Side-chain swaps in an antibody Fv directed at an acetyltransferase

The target is an acetyltransferase from the Rhizobium/Agrobacterium group, or possibly one domain of it: MFQAFDSRGGQPLGPEEFSMVQSLIRDYCRERMVDPSGGEAKEAARELLTWFQIGVTDQHRLRELLNSRN

The starting Fv, numbered sequentially along each chain, is: VH: QVQLVQSGAEVKKPGASVKVSCKASGYTFTDSIMNWMRQAPGQGLEWMGWIFPFIGLTKYADKFQGRVTFTLDTSISTAYMELSRLRSDDTAVYYCARIDGDGNFALDYWGQGTLVTVSS VL: DVVMTQSPLSLPVTLGQPASISCRSSQSLLDRKGNYYLHWYLQKPGQSPQLLIYKVSNRFSGVPDRFSGSGSGTDFTLKISRVEAEDVGVYYCMQYVELRVTFGQGTKLEIK

Folding the sequences together gives this model.
Amino acid sequence: MFQAFDSRGGQPLGPEEFSMVQSLIRDYCRERMVDPSGGEAKEAARELLTWFQIGVTDQHRLRELLNSRN
Amino acid sequence: QVQLVQSGAEVKKPGASVKVSCKASGYTFTDSIMNWMRQAPGQGLEWMGWIFPFIGLTKYADKFQGRVTFTLDTSISTAYMELSRLRSDDTAVYYCARIDGDGNFALDYWGQGTLVTVSS
Amino acid sequence: DVVMTQSPLSLPVTLGQPASISCRSSQSLLDRKGNYYLHWYLQKPGQSPQLLIYKVSNRFSGVPDRFSGSGSGTDFTLKISRVEAEDVGVYYCMQYVELRVTFGQGTKLEIK
């Protein structure tokens, strides 16, 4: 079970930020031909949320980080 | 066309657990956050938390942290809410409701509600 | 946490007359992108809540145009231009900022 980060202890995750994260994951899966329901997509989503929580909130930067991982 | 159908009423004793189901149809289940609310008799709406079915991501309201668990069965488009260590003030109607598919983050469709009665 | 305070809590209205419901938040609901995720719901007697207004001022599908919403910052209003019998119920405002939900206490609208 994966639980959302507490916004009071990290970067706030509001509707716009959630939508951005979803968009990044969909682009990632499409560009790499990854099954969006599969384990790789879920792990990528978890990593993305972790970077967001530690302060990387720019969409372009998050896309670069996501694309540079295996 | 969107429909959320919840399981039937429950009567429980204090200390027990209850598991309420919410079956979704008419949309892609994994695309929308599912929220859970409750309403005690004569009282207002109280948010319990949400689950995002895509990755199983959950958020619990502070009041329910440690007593509530949200789970899924995506093969039948169903969300579950389990509340443990029940007490009489948990008597309420429990609702599921989804986030709209248009990015407005509004609860556009609600289940019919499930009455849970906790009595000695 | 964001506290949502509604007024009045009880609203008796003469049929055909206007009604106004206030919702005030303990902090600004303006998000970083300039949006307000502030919504209004009606719970008719014996029913589940139903969405009326989303994002301050947008009517949900099938909601009559006698319902309107407005506001900004911490201060939001739902108006009914001419109350009809089917408008009876409890009205809730709801905020969904930072993916945390709080509801106002509810405003019970009754025909007097």
């Amino acid at each position: 079970m994966f639980q959302a980060f507490d916004s009071r202890g990290g970067q706030p995750l509001g509707p716009e930020e959630f939508s951005m994260v979803q968009s990044l994951i969909r682009d990632y899966c499409r560009e790499r031909m990854v099954d969006p329901s599969g384990g790789e997509a879920k792990e990528a989503a978890r990593e993305l949320l972790t970077w967001f929580q530690i302060g990387v909130t720019d969409q372009h930067r998050l896309r670069e980080l996501l694309n540079s991982r295996n | 066309q969107v429909q959320l159908v919840q399981s039937g009423a429950e009567v429980k004793k204090p200390g027990a657990s209850v598991k309420v189901s919410c079956k979704a149809s008419g949309y892609t289940f994994t695309d929308s956050i599912m929220n859970w609310m409750r309403q005690a008799p004569g009282q207002g709406l109280e948010w319990m938390g949400w689950i995002f079915p895509f990755i199983g991501l959950t958020k619990y309201a502070d009041k329910f942290q440690g007593r509530v668990t949200f789970t899924l069965d995506t093969s039948i488009s169903t969300a579950y809410m389990e509340l443990s260590r029940l007490r009489s003030d948990d008597t309420a109607v429990y609702y599921c409701a989804r986030i709209d598919g248009d990015g407005n983050f509004a609860l556009d469709y609600w289940g019919q509600g499930t009455l849970v009665t906790v009595s000695s | 946490d964001v506290v949502m305070t509604q007024s009045p809590l009880s609203l008796p209205v003469t049929l055909g007359q206007p009604a106004s419901i206030s919702c005030r938040s303990s902090q600004s609901l303006l998000d970083r992108k300039g949006n307000y995720y502030l919504h209004w719901y009606l719970q008719k007697p014996g029913q589940s809540p139903q969405l009326l207004i989303y994002k301050v001022s947008n009517r949900f599908s099938g909601v009559p145009d006698r319902f309107s919403g407005s506001g900004s910052g911490t201060d939001f209003t739902l108006k009914i231009s001419r109350v009809e019998a089917e408008d009876v119920g409890v009205y809730y405002c709801m905020q969904y900022v930072e993916l945390r939900v709080t509801f106002g206490q509810g405003t019970k609208l009754e025909i007097k």

All structures and binding outcomes described here are computed rather than measured.

The first step, light Tyr37Ala, is expected to reduce affinity sharply, so the starting design remains the reference, meaning the best design so far. Light Tyr37, in CDR-L1, rests against target Pro15 and Glu16 and hydrogen-bonds to the glutamate. Alanine has neither the ring nor the hydroxyl. Their removal is the likely cause, although the variant cannot be placed reliably on the target.

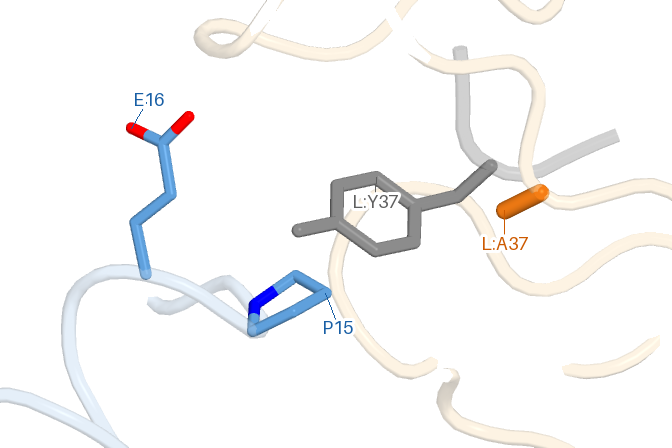
Light Tyr37Ala beside target Pro15 and Glu16, with the old side chain in gray, the new one in orange and target residues in blue. Only one of the repeated predictions is pictured each time, with dashes for its possible hydrogen bonds; some don't hold up in repeat predictions, and the text doesn't count them.

Heavy Phe54Tyr + Phe105Trp is expected to enhance affinity and becomes the reference. In CDR-H2, heavy Tyr54 keeps the phenylalanine's packing against target Ile25 and Pro36 and extends it to Arg26 and Cys29. In CDR-H3, heavy Trp105 still covers target Pro15 and Phe18, and its indole adds a hydrogen bond to target Ser19. Each swap preserves an aromatic contact while adding a polar group, but their contributions cannot be separated.

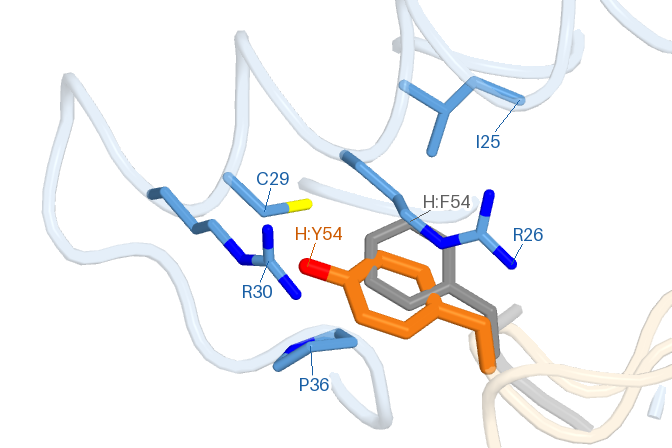
Heavy Phe54Tyr among target Ile25, Arg26, Cys29 and Pro36, with the old binder laid onto the new pose.

With light Tyr37Val, predicted affinity falls far below that of the reference, and no dependable model of the complex emerges. Valine offers more hydrophobic surface than alanine, but it is short and its side chain cannot hydrogen-bond to target Glu16. A small aliphatic group appears to be no substitute for tyrosine here.

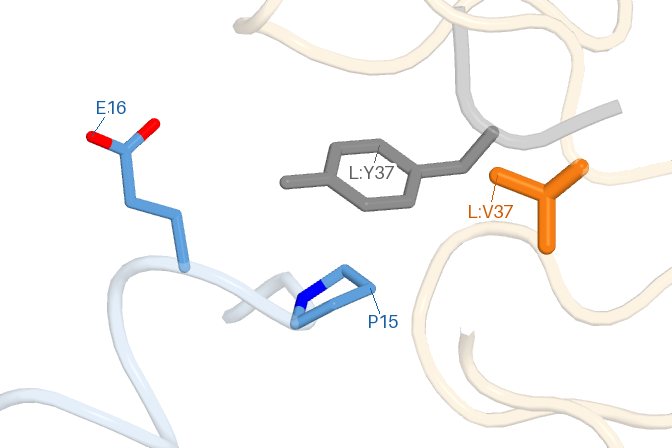
Light Tyr37Val next to target Pro15 and Glu16.

The next swap, heavy Tyr54Pro, is expected to reduce affinity greatly. How the variant would sit on the target is uncertain. Proline probably cannot span the patch that tyrosine covers, formed by target Ile25, Arg26, Cys29 and Pro36, and its constrained backbone may also distort CDR-H2.

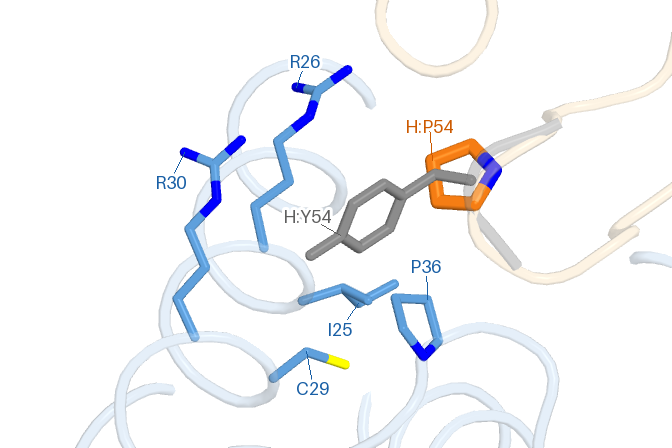
Heavy Tyr54Pro, laid onto the earlier design's pose, near target Ile25, Arg26, Cys29 and Pro36.

Heavy Ile33Tyr brings a large predicted loss of affinity. In the reference, this CDR-H1 isoleucine touches target Phe18, which heavy Trp50, Leu57 and Trp105 also surround. The variant yields no trustworthy binding geometry, but a reasonable inference is that a tyrosine ring overfills an already crowded site.

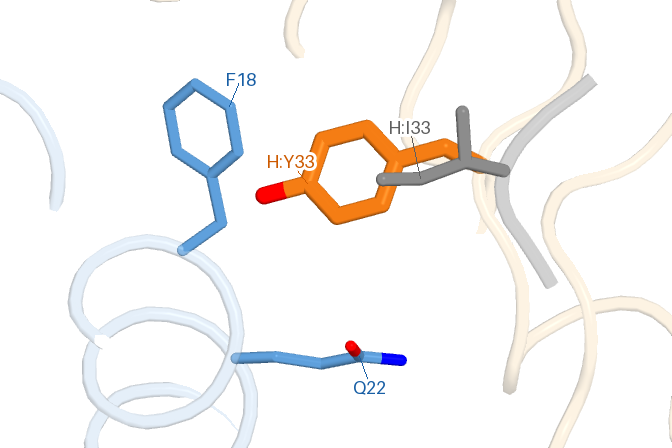
Heavy Ile33Tyr with target Phe18 and Gln22.

The pair light Arg32Ser + Glu98Arg is expected to reduce affinity severely, and leaves the binding orientation unresolved. Serine gives up the salt bridge from light Arg32, in CDR-L1, to target Glu17. Light Glu98, in CDR-L3, only grazes target Ser7 and the stretch from Pro12 to Gly14, and arginine puts a longer side chain of opposite charge there. Either change, or both, could be responsible.

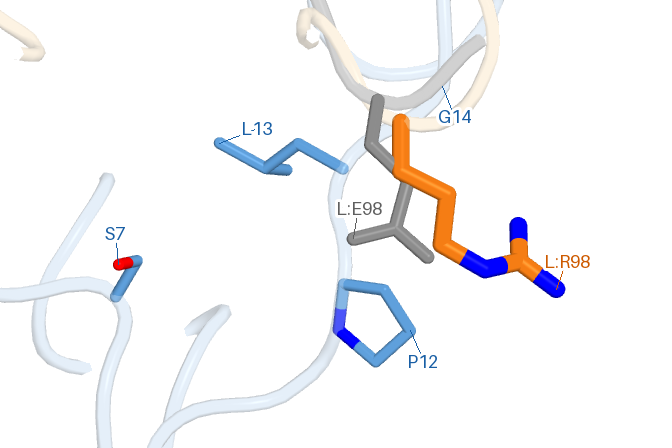
Light Glu98Arg beside target Ser7, Pro12, Leu13 and Gly14.

For heavy Tyr54Met + Gly56Tyr, computed affinity drops steeply and no reliable complex is obtained. Methionine replaces the flat ring lying on the target's Ile25 patch with a flexible chain. Heavy Gly56 forms a main-chain hydrogen bond with target Phe2, and a bulky residue may disturb the loop shape that permits it. The step does not show which loss matters more.

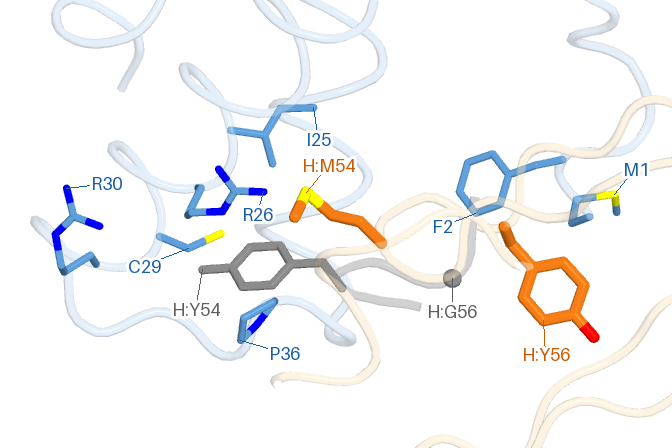
Heavy Tyr54Met + Gly56Tyr with target Met1, Phe2, Ile25, Arg26, Cys29 and Pro36.

Heavy Leu57Phe + light Tyr37Phe is expected to reduce affinity by a wide margin. Heavy Leu57, in CDR-H2, nestles against target Phe2, Gln3, Ala4 and Phe18, whereas the phenylalanine lies against target Ala45 and Leu49 instead. Light Phe37 still meets target Pro15 but loses both the packing and the hydrogen bond with Glu16. Both swaps look conservative, yet each abandons specific contacts, and either may account for the result.

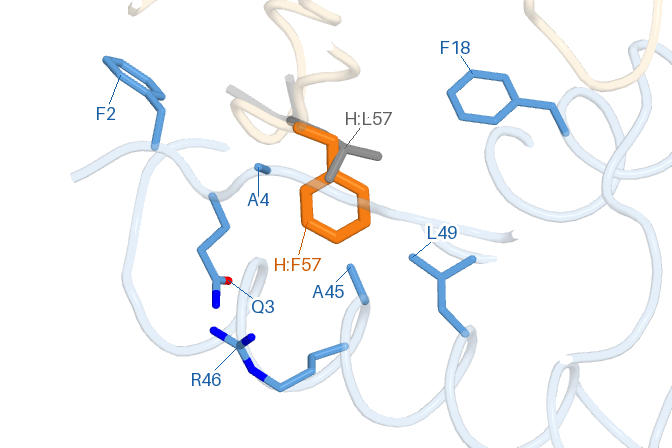
Heavy Leu57Phe among target Phe2, Gln3, Ala4, Phe18, Ala45 and Leu49.

The single swap light Asp31Ser is expected to enhance affinity, and it joins the two retained heavy swaps in a new reference. The CDR-L1 aspartate holds a negative charge close to target Glu16. Serine hydrogen-bonds to that glutamate instead, and light Lys33 gains a backbone hydrogen bond to it as well. The benefit probably comes from exchanging charge repulsion for a small, neutral donor.

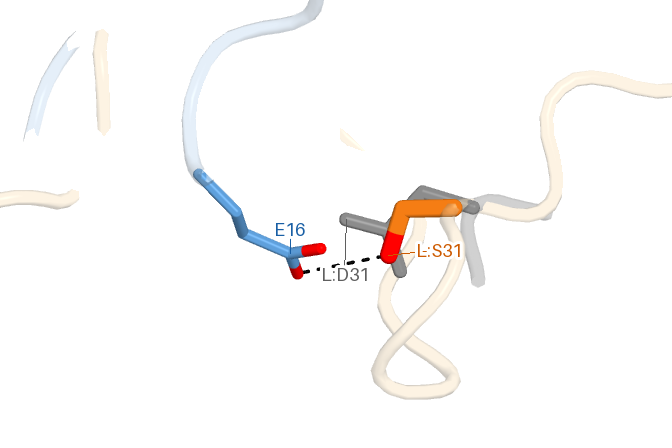
Light Asp31Ser next to target Glu16.

In CDR-H3, heavy Gly101Thr is expected to reduce affinity and is not kept. The glycine has no persistent contact with the target, while threonine forms a hydrogen bond to target Gln22. Elsewhere, however, heavy Ile55 and Gly56 lose their hold on target Phe2, and heavy Leu72 parts from target Met1. The added side chain may shift the binder enough to cost more than the new bond returns.

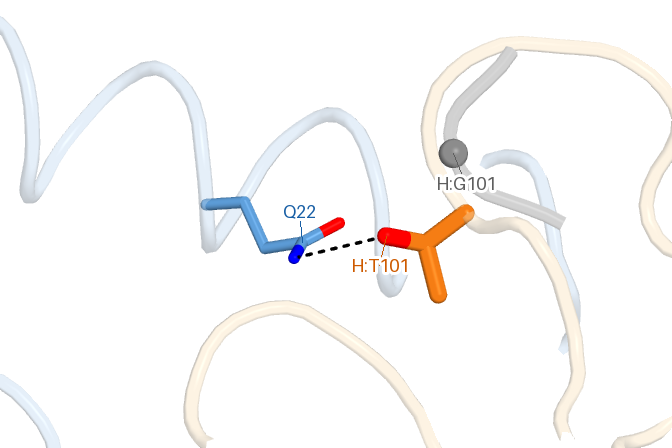
Heavy Gly101Thr near target Gln22, with the old binder laid onto the new pose.

Heavy Ile33Val + Leu57Val lowers predicted affinity. Heavy Val33 still reaches target Phe18. Heavy Leu57 in the current reference contacts target Phe2, Gln3, Ala4, Phe18 and Leu49, but valine meets only Phe2 and Phe5. This suggests that leucine's length helps it bridge the target's N-terminal segment and helices, though a cost from shortening heavy Ile33 cannot be excluded.

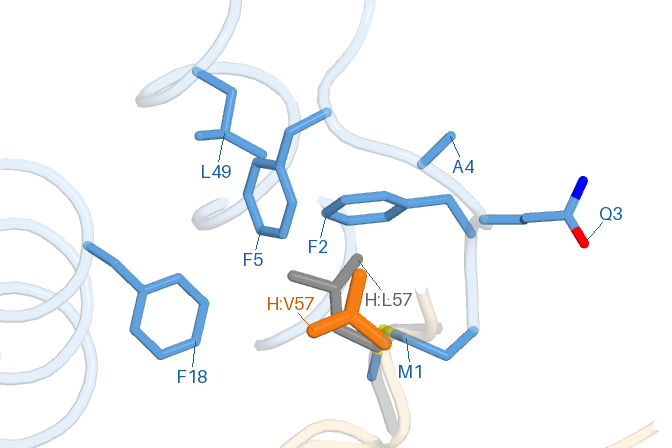
Heavy Leu57Val with target Met1 to Phe5, Phe18 and Leu49.

Light Arg32Gln + Glu98Ser is expected to leave affinity about unchanged, and the reference stands. Light Arg32 gives up its salt bridge to target Glu17 and its hydrogen bond to Gln11, and light Glu98 its packing on target Pro12. Both replacements merely brush the target, so neither original side chain seems essential. The large predicted loss with light Arg32Ser + Glu98Arg therefore probably reflects the residues introduced more than the missing salt bridge.

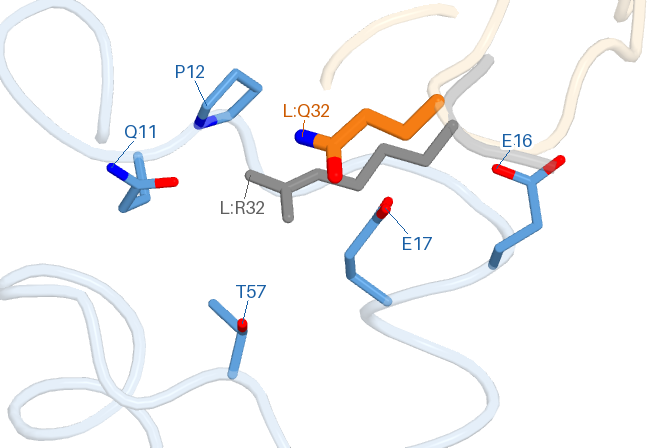
Light Arg32Gln near target Gln11, Pro12, Glu16 and Glu17.

On its own, heavy Leu57Gln is expected to reduce affinity strongly. Glutamine touches target Ala4 and Phe5 but leaves Phe2, Gln3, Phe18 and Leu49, and the main-chain bond between heavy Gly56 and target Phe2 disappears. A polar amide presumably suits this largely hydrophobic site poorly. Taken with the phenylalanine and valine variants, this suggests that leucine's shape matters along with its nonpolar character.

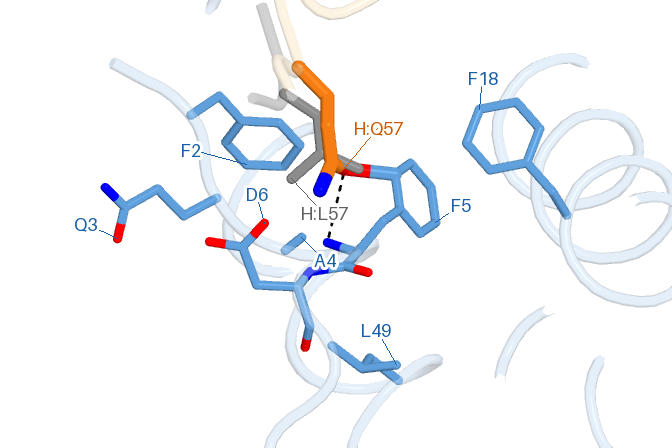
Heavy Leu57Gln among target Phe2 to Asp6, Phe18 and Leu49.

Heavy Phe52Tyr, in CDR-H2, is expected to enhance affinity and is carried into the reference. The ring stays against target Phe18 and Gln22, while the added hydroxyl hydrogen-bonds to target Arg26. Farther away, light Asp1 gains a salt bridge to target Arg8, and heavy Ile55 loses contact with target Ile25. The simplest reading is that the swap adds a polar bond without sacrificing the ring's own packing.

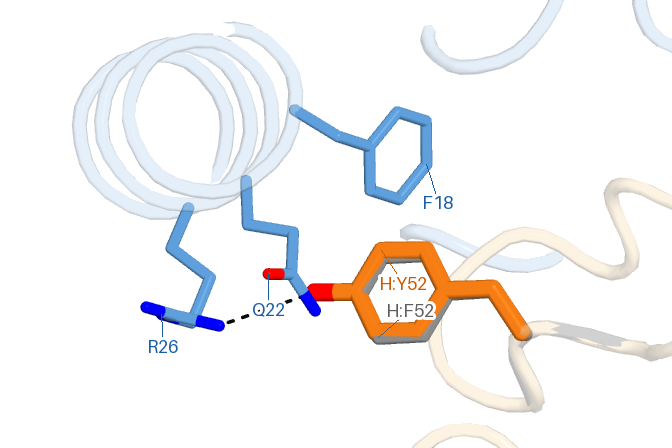
Heavy Phe52Tyr with target Phe18, Gln22 and Arg26.

With light Arg32Glu + Leu99Phe, a large reduction in affinity is expected. Light Glu32 turns a salt bridge with target Glu17 into a meeting of negative charges. In CDR-L3, light Leu99 lies along target Leu13, Gly14, Pro15 and Phe18; phenylalanine loses Gly14 and Pro15 while gaining target Ala4 and a main-chain bond to Leu13. Repulsion would fit the earlier tolerance of neutral light Gln32, but the larger ring may share the blame.

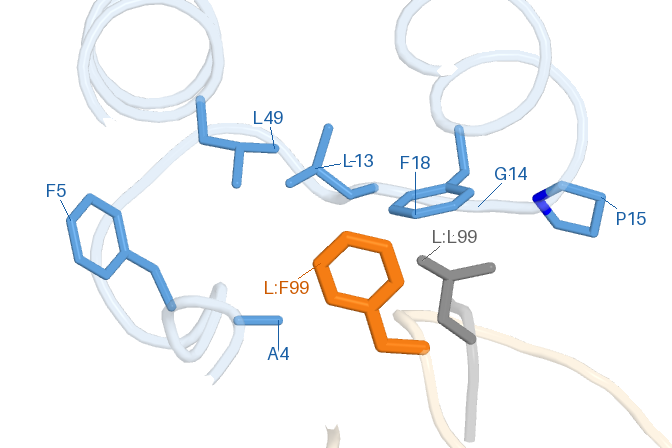
Light Leu99Phe beside target Ala4, Leu13, Gly14, Pro15 and Phe18.

Heavy Tyr54Trp is expected to reduce affinity sharply. Tryptophan keeps contact with target Ile25 and Pro36 and hydrogen-bonds to the Pro36 backbone, but no longer lies against target Arg26 or Cys29. The bond from heavy Trp105 to target Ser19 and the salt bridges to target Arg8 also vanish, although heavy Lys59 now pairs with target Asp6. The larger ring seems to unsettle the wider interface, consistent with a site that favors tyrosine's particular shape.

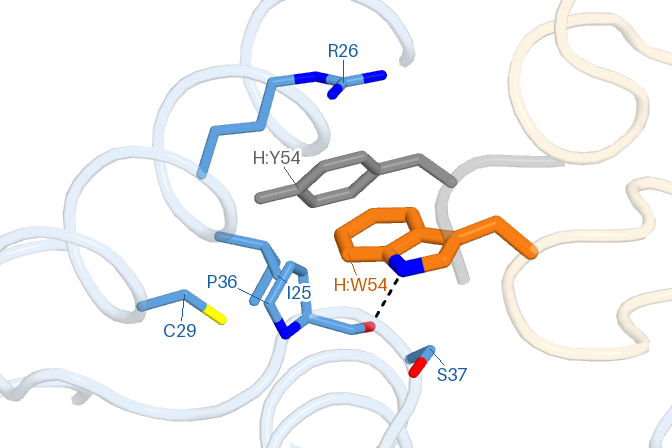
Heavy Tyr54Trp among target Ile25, Arg26, Cys29, Pro36 and Ser37.

The best design overall carries heavy Phe52Tyr + Phe54Tyr + Phe105Trp and light Asp31Ser, and its predicted affinity is far above that of the start. Its sequence is: VH: QVQLVQSGAEVKKPGASVKVSCKASGYTFTDSIMNWMRQAPGQGLEWMGWIYPYIGLTKYADKFQGRVTFTLDTSISTAYMELSRLRSDDTAVYYCARIDGDGNWALDYWGQGTLVTVSS VL: DVVMTQSPLSLPVTLGQPASISCRSSQSLLSRKGNYYLHWYLQKPGQSPQLLIYKVSNRFSGVPDRFSGSGSGTDFTLKISRVEAEDVGVYYCMQYVELRVTFGQGTKLEIK

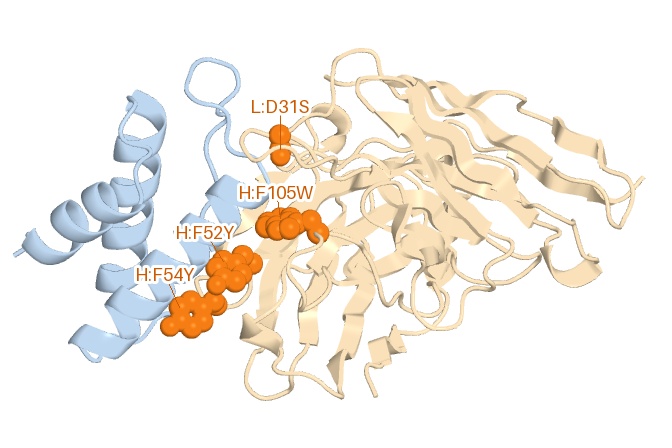
The whole final complex, with the target in pale blue, the binder in pale orange and the side chains that differ from the start as orange spheres.

In the confidently modelled final interface, target Phe18 is enclosed by heavy Ile33, Trp50, Tyr52, Leu57 and Trp105 and by light Leu99. The predictions favor closely fitted hydrophobic side chains there, notably isoleucine at heavy 33 and leucine at heavy 57, with heavy Gly56 and Thr58 free to pair with the target's N-terminal backbone. Along the target helix they favor aromatic rings bearing a polar group: tyrosine at heavy 52 and, tested as a pair, tyrosine at heavy 54 and tryptophan at heavy 105. Around target Glu16 they favor neutral hydrogen-bond donors, namely serine at light 31 and tyrosine at light 37.

Light positions 32 and 98 appear more forgiving, accepting glutamine and serine together. The predictions argue against acidic side chains beside target Glu16 and probably Glu17, against extra bulk or a polar amide in place of the aliphatic residues around target Phe18, and against new hydrogen bonds gained at the expense of existing packing.